# Redesigning a nanobody against a polymerase beta nucleotidyltransferase domain

The target is a polymerase beta nucleotidyltransferase domain-containing protein from the Cyanobacteriota/Melainabacteria group.

Target sequence: MKEKIQEIIKEFKNKIVPLYKTQLTNIILFGSQARGDAEDGSDIDIIIILKGKINPAEEINKCSDIISELSLKFDTVISCIFAQEDKFVNKKTPLFLNIKKEGIVL

Starting nanobody, numbered sequentially along the chain: QVQLVESGGGLVQPGGRLRLSCAASGFTSNIYRMQWYRQSPGTERELVAAINVHFGYTDYGDSVKGRFTISRDNAKTTVYLEMNSLKPEDTATYYCSAKTFLETYWGRGTQVTVSS

Computed backbone of the complex, before any changes:
Amino acid sequence: MKEKIQEIIKEFKNKIVPLYKTQLTNIILFGSQARGDAEDGSDIDIIIILKGKINPAEEINKCSDIISELSLKFDTVISCIFAQEDKFVNKKTPLFLNIKKEGIVL
Amino acid sequence: QVQLVESGGGLVQPGGRLRLSCAASGFTSNIYRMQWYRQSPGTERELVAAINVHFGYTDYGDSVKGRFTISRDNAKTTVYLEMNSLKPEDTATYYCSAKTFLETYWGRGTQVTVSS
Repeated sequence: MKEKIQEIIKEFKNKIVPLYKTQLTNIILFGSQARGDAEDGSDIDIIIILKGKINPAEEINKCSDIISELSLKFDTVISCIFAQEDKFVNKKTPLFLNIKKEGIVL
Repeated sequence: QVQLVESGGGLVQPGGRLRLSCAASGFTSNIYRMQWYRQSPGTERELVAAINVHFGYTDYGDSVKGRFTISRDNAKTTVYLEMNSLKPEDTATYYCSAKTFLETYWGRGTQVTVSS
């Protein structure tokens, strides 16, 4: 149900934007939800783009309460990954290319 | 109210050029993808070109690759289709389309006719 997914995304963004402020470049939906071929129970795949050098494991820990709260509230798996802006812009990995092709900036 | 307005269609000779424009207005949800489709009488609509509005990633139908170019303005609310080396087979109604997360929207179309 796309309306449920849109509400989850809205609440997620509302919690993430204040957490990172000006370090945040983009929050991007990708995967089956962005392509429009998601089935009921499909994960919500999100990548968060941040300025400067980051440790993705530390950023995941920083967001873990937000992710757990929303996943439980909506009974939906939120899969969140992080990337440095300079790497996302400049590297041509298959993942980053797919996100640029199909991704939805939130 | 949501609006997609196509312009730039017309009559052109084979080998000629046209530039179509599509202006989007009235959207309250983010448009993430804009597209050009075309349809000739008795056929289904076919994708001509698409662009990811934020990242600029483009995609083209096989029959127009190398001849047509989709682009967008800096405000990302208008897209263009530059059509070069036009053929009689390109004769169709060209429709602009915009996608938000929830819905796909369509313009009313603009006619392109390629004839001697």

Every structure and every shift in binding described here comes from a computer prediction of the complex, not from measurement.

## CDR2 and its CDR1 neighbors

The first variant carries Y57G. The binder's Tyr57, in CDR2, rests against Lys100 and Lys101 in a target helix. Predicted affinity after this change stands above that of the starting design. Gly57 forms a backbone-to-backbone hydrogen bond with target Lys100, and binder Asn52 now packs against both lysines. Removing the ring probably lets the loop settle closer to the helix. This variant becomes the baseline.

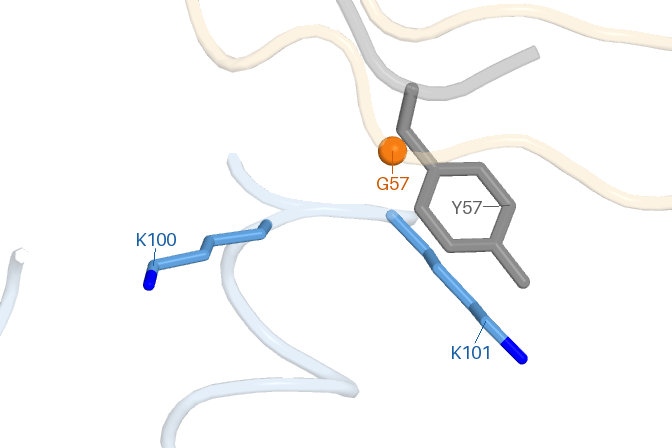
Y57G beside target Lys100 and Lys101, with the old side chain in gray, the new residue in orange and target residues in blue. In every panel, a dashed line is a polar contact in that particular model; only those that persist from model to model count as bonds in the text.

N52V and G56E come together in CDR2. Besides touching the lysines, Asn52 hydrogen-bonds to the backbone of target Lys101 and Gly103, while Gly56 has no steady contact. Relative to the baseline, the pair makes the nanobody a far poorer predicted binder, with no reliable placement on the target. Valine cannot make side-chain hydrogen bonds, and glutamate may restrict the loop. Either could be responsible, and both are dropped.

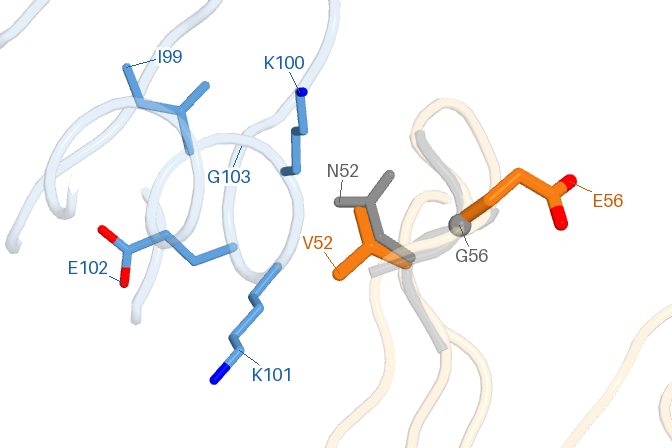
N52V and G56E near target Ile99 to Gly103, overlaid on the earlier pose.

Here Y32F and T58I are examined. Tyr32, in CDR1, lies against target Ile104, and Thr58, in CDR2, only grazes target Lys101. Modelled binding is greatly diminished, and the binder's position becomes uncertain. Each change removes a hydroxyl, but their effects cannot be separated.

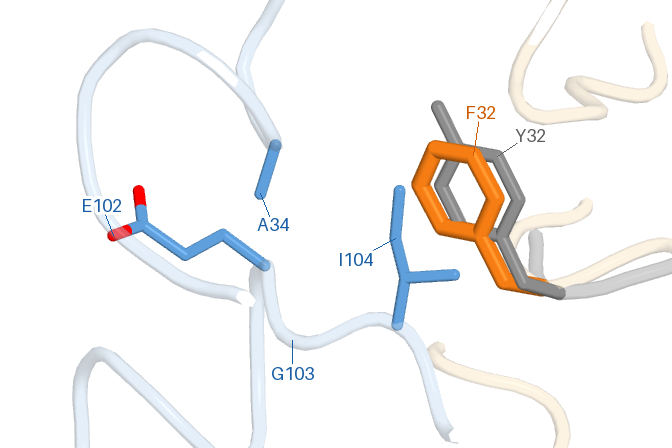
Y32F with target Ala34, Glu102, Gly103 and Ile104.

N52L alone replaces the asparagine that bonds to the backbone of target Lys101 and Gly103. The model says this severely weakens the interface, leaving no dependable pose. Leucine is close to asparagine in size but lacks its amide, which suggests that the site needs hydrogen bonding more than filling. The same loss could account for the valine variant.

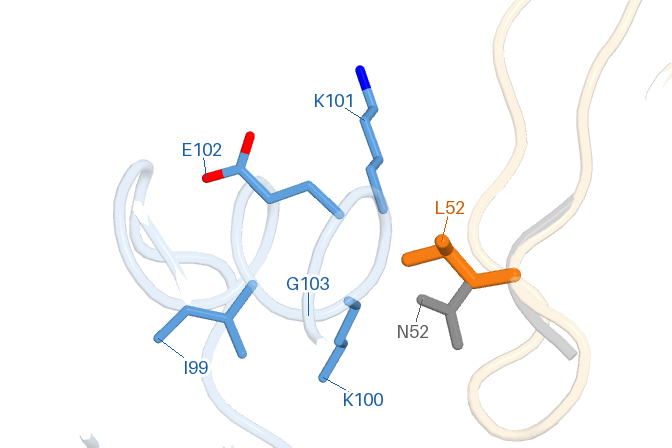
N52L near target Lys100, Lys101 and Gly103, overlaid on the earlier pose.

The next variant combines R33G with N52Y. Arg33, in CDR1, just brushes target Lys101, whose backbone is a partner of Asn52. Applied to the baseline, the pair is predicted to disfavor binding strongly, and no convincing complex emerges. Tyrosine's hydroxyl probably reaches too far to stand in for the short amide, although losing the arginine may also matter.

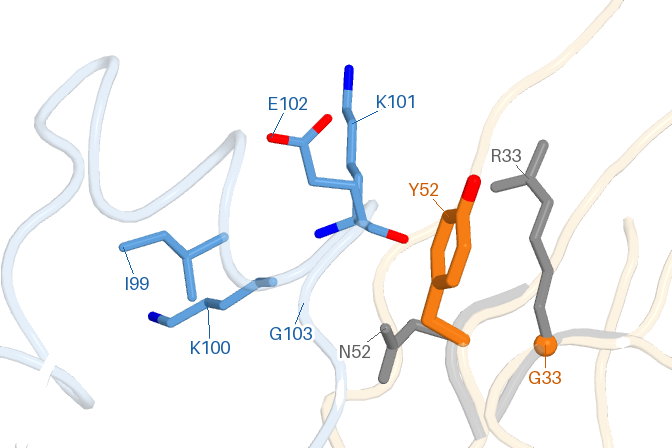
N52Y and R33G near target Ile99 to Gly103, overlaid on the earlier pose.

Y32L swaps the ring resting on target Ile104 for a branched aliphatic side chain. This change within CDR1 heavily disfavors computed binding, and the model cannot place the binder with confidence. Leucine might seem a natural partner for isoleucine, but hydrophobicity alone is apparently not enough here.

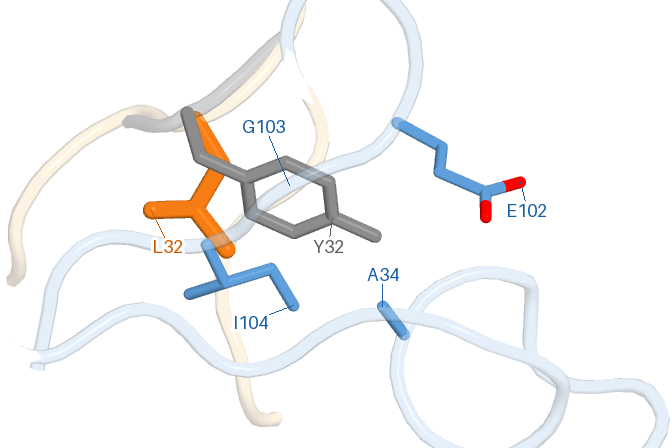
Y32L near target Ala34 and Ile104, overlaid on the earlier pose.

Y32M and R33Y alter adjacent CDR1 residues, the first packing against target Ile104 and the second skimming Lys101. Predicted affinity afterwards stands far below that of the baseline, again without a trustworthy pose. The variant gives up both a hydroxyl and a positive charge, so neither change can be singled out.

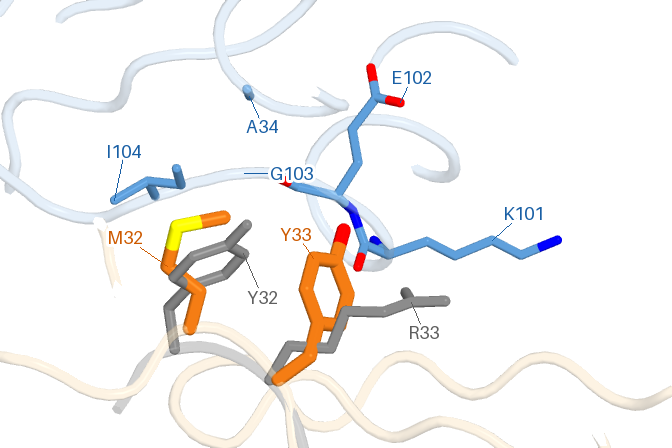
Y32M and R33Y near target Lys101 to Ile104, overlaid on the earlier pose.

Y32Q puts a flexible amide in place of the ring on target Ile104. Relative to the baseline, it makes the nanobody a better predicted binder. Gln32 still packs against Ile104 and adds a hydrogen bond to the backbone of target Val105. Binder Arg33 now bonds to the backbone of target Lys101, and binder Phe101 reaches Ile104 while losing a backbone bond to target Lys2.

Glutamine probably suits this target loop because its carbon stem covers a hydrophobic side chain while its tip pairs with the main chain, a combination unavailable to phenylalanine, leucine or methionine. Y32Q joins Y57G in the baseline.

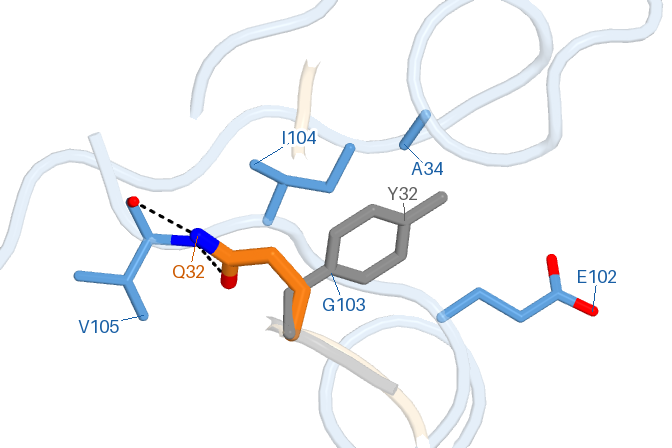
Y32Q with target Ile104, Val105 and nearby Ala34.

## CDR3 and the adjoining loops

Here G57K and F101Y are tested together. Gly57 makes the backbone bond to target Lys100, and the binder's Phe101, in CDR3, nestles among target Ile5, Gln6, Ile9, Leu29 and Ile104. Modelled binding is sharply diminished.

The nanobody adopts a different pose. Lys57 has no lasting contact, and Tyr101 moves to target Ile28, Phe88, Lys100 and Val105, the patch previously held by binder Phe55. A lysine facing the target's lysines could be unfavorable, as could a hydroxyl in a largely hydrophobic site. The baseline keeps Gly57 and Phe101.

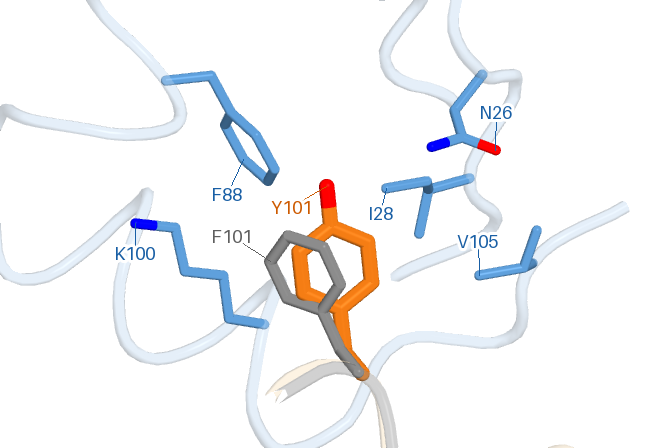
F101Y with target Ile28, Phe88, Lys100 and Val105, the old binder superimposed on the new pose.

K99R and L102Q both lie in CDR3. The binder's Lys99 hydrogen-bonds to the backbone of target Ala34 and Arg35, while its Leu102 packs against target Gln6 and makes a backbone bond with Lys2. The model says the pair strengthens the interface.

Arg99 bonds to the backbone of target Gln33 and Ala34, and Gln102 keeps the Gln6 contact while pairing its backbone with that of target Met1. Binder Phe101 exchanges target Leu29 for Met1 and Leu106, Gln32 adds packing on target Val105, and Arg33 releases the backbone of target Lys101. Arginine's broad, hydrogen-rich tip may suit the carbonyls of this short helix, and glutamine may sit more comfortably beside polar Gln6. The gain belongs to the pair, and both changes enter the baseline.

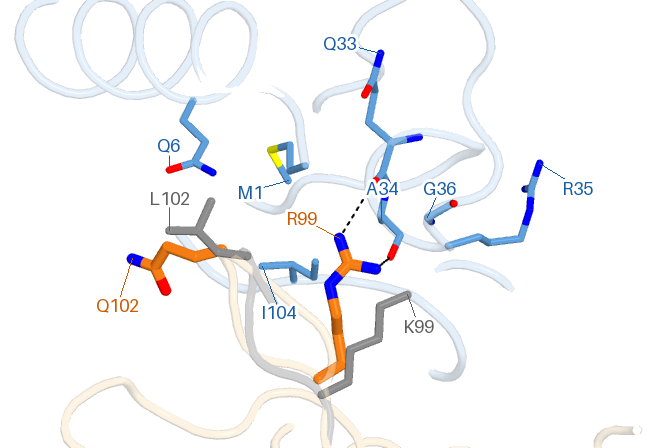
K99R and L102Q with target Met1, Gln6, Gln33, Ala34 and Arg35.

## The CDR1 and CDR2 contact surface

Q32W replaces the glutamine that touches target Ile104 and Val105 and bonds to the Val105 backbone. Applied to the baseline, it is predicted to disfavor binding by a wide margin. Trp32 packs against target Glu102 and Ile104 but loses Val105. Binder Arg99 also loses its bonds to target Gln33 and Ala34, and Phe101 trades target Leu106 for Leu29. The bulky indole seems to disturb CDR3 as well as its own site.

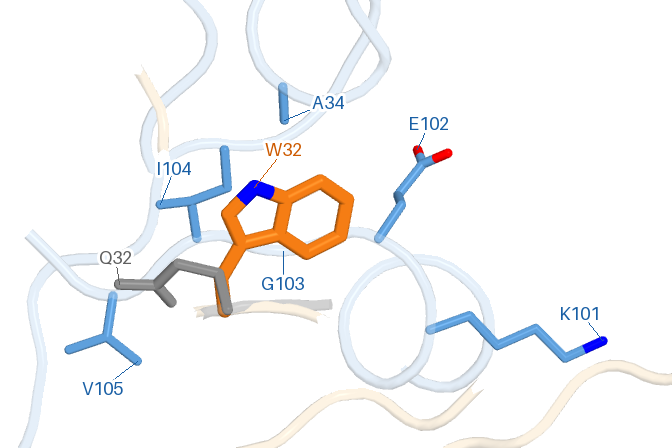
Q32W with target Ala34 and Lys101 to Val105.

T58S removes a methyl group from a residue that hardly meets target Lys101. This change within CDR2 disfavors computed binding. Ser58 makes the same glancing contact, so the contacts do not explain the decline. Threonine's branched side chain may help hold the binder's local shape, and it stays.

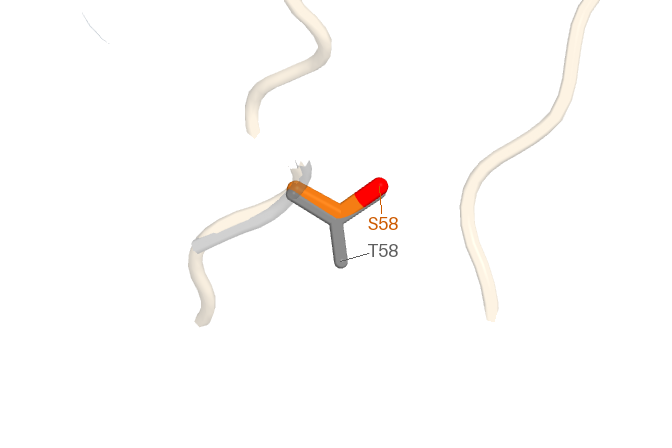
T58S, with no target residue close enough to be drawn.

F55Y adds a hydroxyl to the CDR2 ring that sits among target Ile28, Phe88, Lys100 and Val105. Predicted affinity after the change stands far below that of the baseline. Tyr55 keeps all those neighbors and even gains a hydrogen bond to target Asn26, so the contacts alone do not account for the result. Bringing a polar group into this mostly hydrophobic patch may cost more than the bond returns.

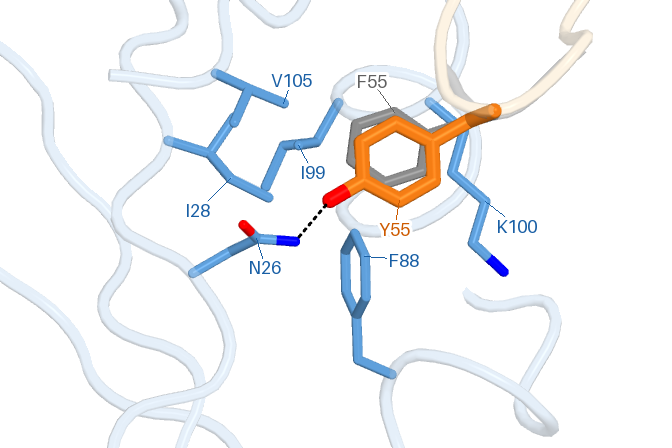
F55Y with target Asn26, Ile28, Phe88, Lys100 and Val105.

R33D reverses the charge of binder Arg33, which in the current baseline hydrogen-bonds to the backbone of target Glu102. It makes the nanobody a much poorer predicted binder, one the model cannot position reliably. Aspartate is shorter, cannot donate a side-chain hydrogen bond to a carbonyl and may be repelled by the glutamate. Both earlier variants that removed Arg33 also lost a reliable pose, though each carried another change.

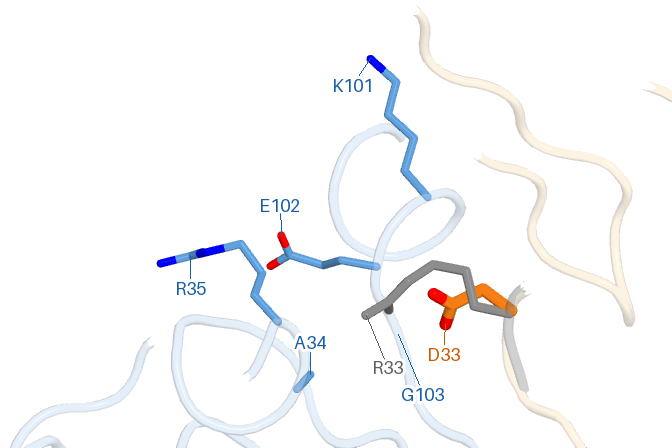
R33D near target Arg35, Lys101 and Glu102, overlaid on the earlier pose.

## Main-chain contacts and their surroundings

Here R99L and T100I are examined in CDR3. Arg99 holds the backbone of target Gln33 and Ala34, and binder Thr100 lightly touches target Ile104. Modelled binding is much diminished.

Leu99 only grazes Ile104, Ile100 makes no steady contact, and binder Phe101 loses target Ile9, Ile104 and Leu106. A new bond from Asn52 to the backbone of target Lys100, and packing of Gln102 against target Met1, do not compensate. Losing the hydrogen bonds at position 99 may loosen CDR3, but T100I could contribute too.

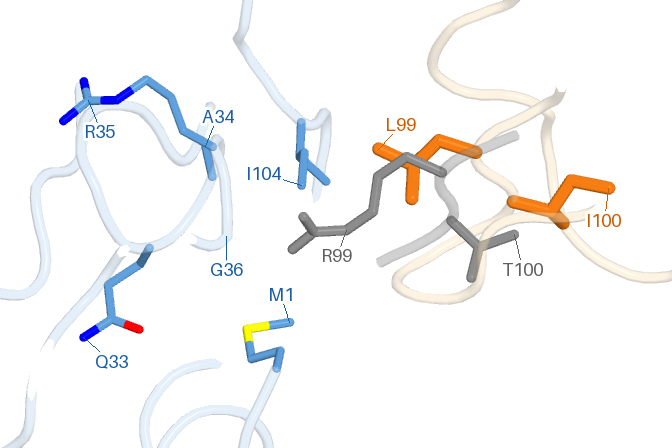
R99L and T100I with target Gln33, Ala34, Arg35 and Ile104.

G57D adds an acidic side chain where the binder's main chain bonds to that of target Lys100. The model says this greatly weakens the interface. Although the target's lysines might seem to invite a negative charge, Asp57 finds no stable partner and the binder takes another pose. Together with the tyrosine and lysine results, this suggests that a close backbone approach matters more here than any of the side chains tried.

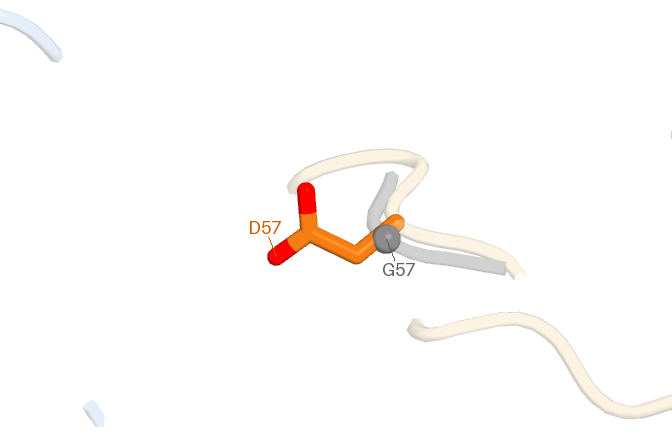
G57D, with the old binder superimposed on the new pose and no target residue close enough to be drawn.

Q32Y restores the original tyrosine in place of the glutamine that grips target Ile104 and Val105. Applied to the present baseline, it strongly disfavors predicted binding. Tyr32 still touches Ile104, but bonds to the backbone of target Ala34 instead of Val105. Binder Arg99 shifts a bond from target Gln33 to Arg35, and Phe101 exchanges target Met1 and Ile9 for Lys2 and Ile5. As with tryptophan, a large ring appears to forfeit Val105 and rearrange CDR3.

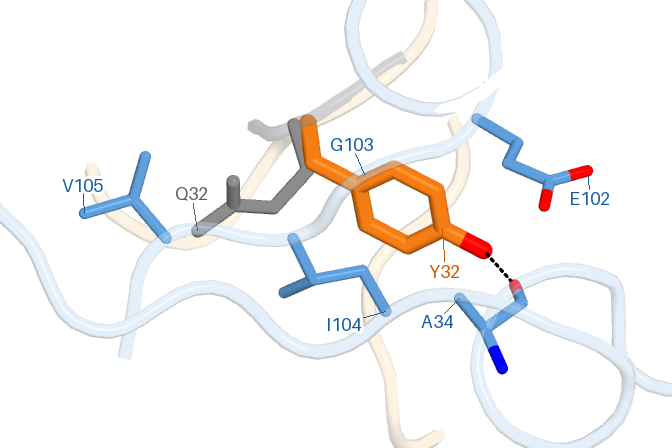
Q32Y with target Ala34, Ile104 and Val105.

D59S removes a negative charge from a residue in marginal contact with target Lys101. This change within CDR2 has an essentially neutral influence on computed binding. Ser59 brushes the same lysine, suggesting that the charge contributes little at this edge of the interface. The baseline retains Asp59.

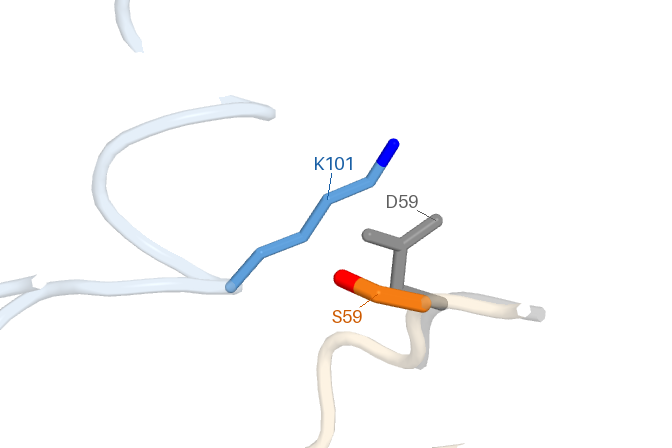
D59S beside target Lys101.

## What this target wants from a binder

The best design carries Y32Q, Y57G, K99R and L102Q. It is predicted to bind far better than the starting nanobody, and its interface is modelled with confidence.

Final sequence: QVQLVESGGGLVQPGGRLRLSCAASGFTSNIQRMQWYRQSPGTERELVAAINVHFGGTDYGDSVKGRFTISRDNAKTTVYLEMNSLKPEDTATYYCSARTFQETYWGRGTQVTVSS

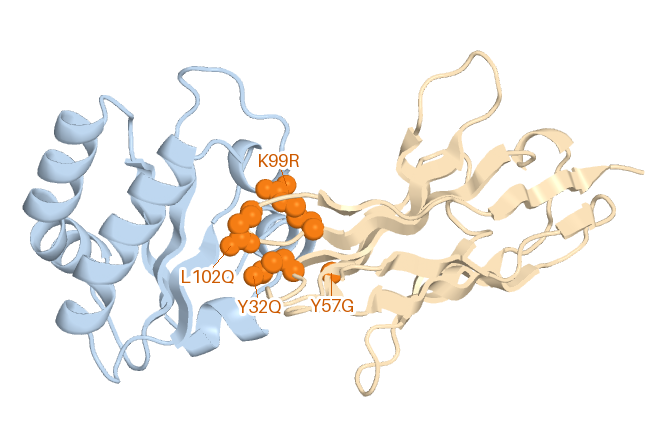
The final complex, with the target in pale blue, the binder in pale orange and the side chains that differ from the start as orange spheres.

The predictions favor a binder that hydrogen-bonds to the target's exposed main chain, especially from Lys100 to Val105. Position 57 does best as glycine, whose backbone pairs with target Lys100. Position 52 calls for asparagine's short amide to reach target Lys101 and Gly103, and position 33 for arginine to reach Glu102. At position 32, glutamine combines packing on target Ile104 and Val105 with a backbone hydrogen bond. In CDR3, Arg99 and Gln102 are favored as a pair, bonding to the main chain at target Gln33 and Ala34 and at Met1, respectively.

Hydrophobic packing rests on the binder's phenylalanines. Phe55 covers target Ile28, Phe88, Lys100 and Val105, with binder His54 also touching Val105. Phe101 lies among target Met1, Gln6, Ile9, Ile104 and Leu106, though it was never changed on its own.

The predictions argue against replacing Asn52 with a hydrophobic residue, putting leucine or a large ring at position 32, placing aspartate at 33 or 57, and adding a hydroxyl to Phe55. Lightly touching positions need individual judgment, since 59 tolerates serine while 58 prefers threonine. Across this surface, the modelled designs do best when polar groups meet the target's backbone and its hydrophobic patches keep nonpolar partners.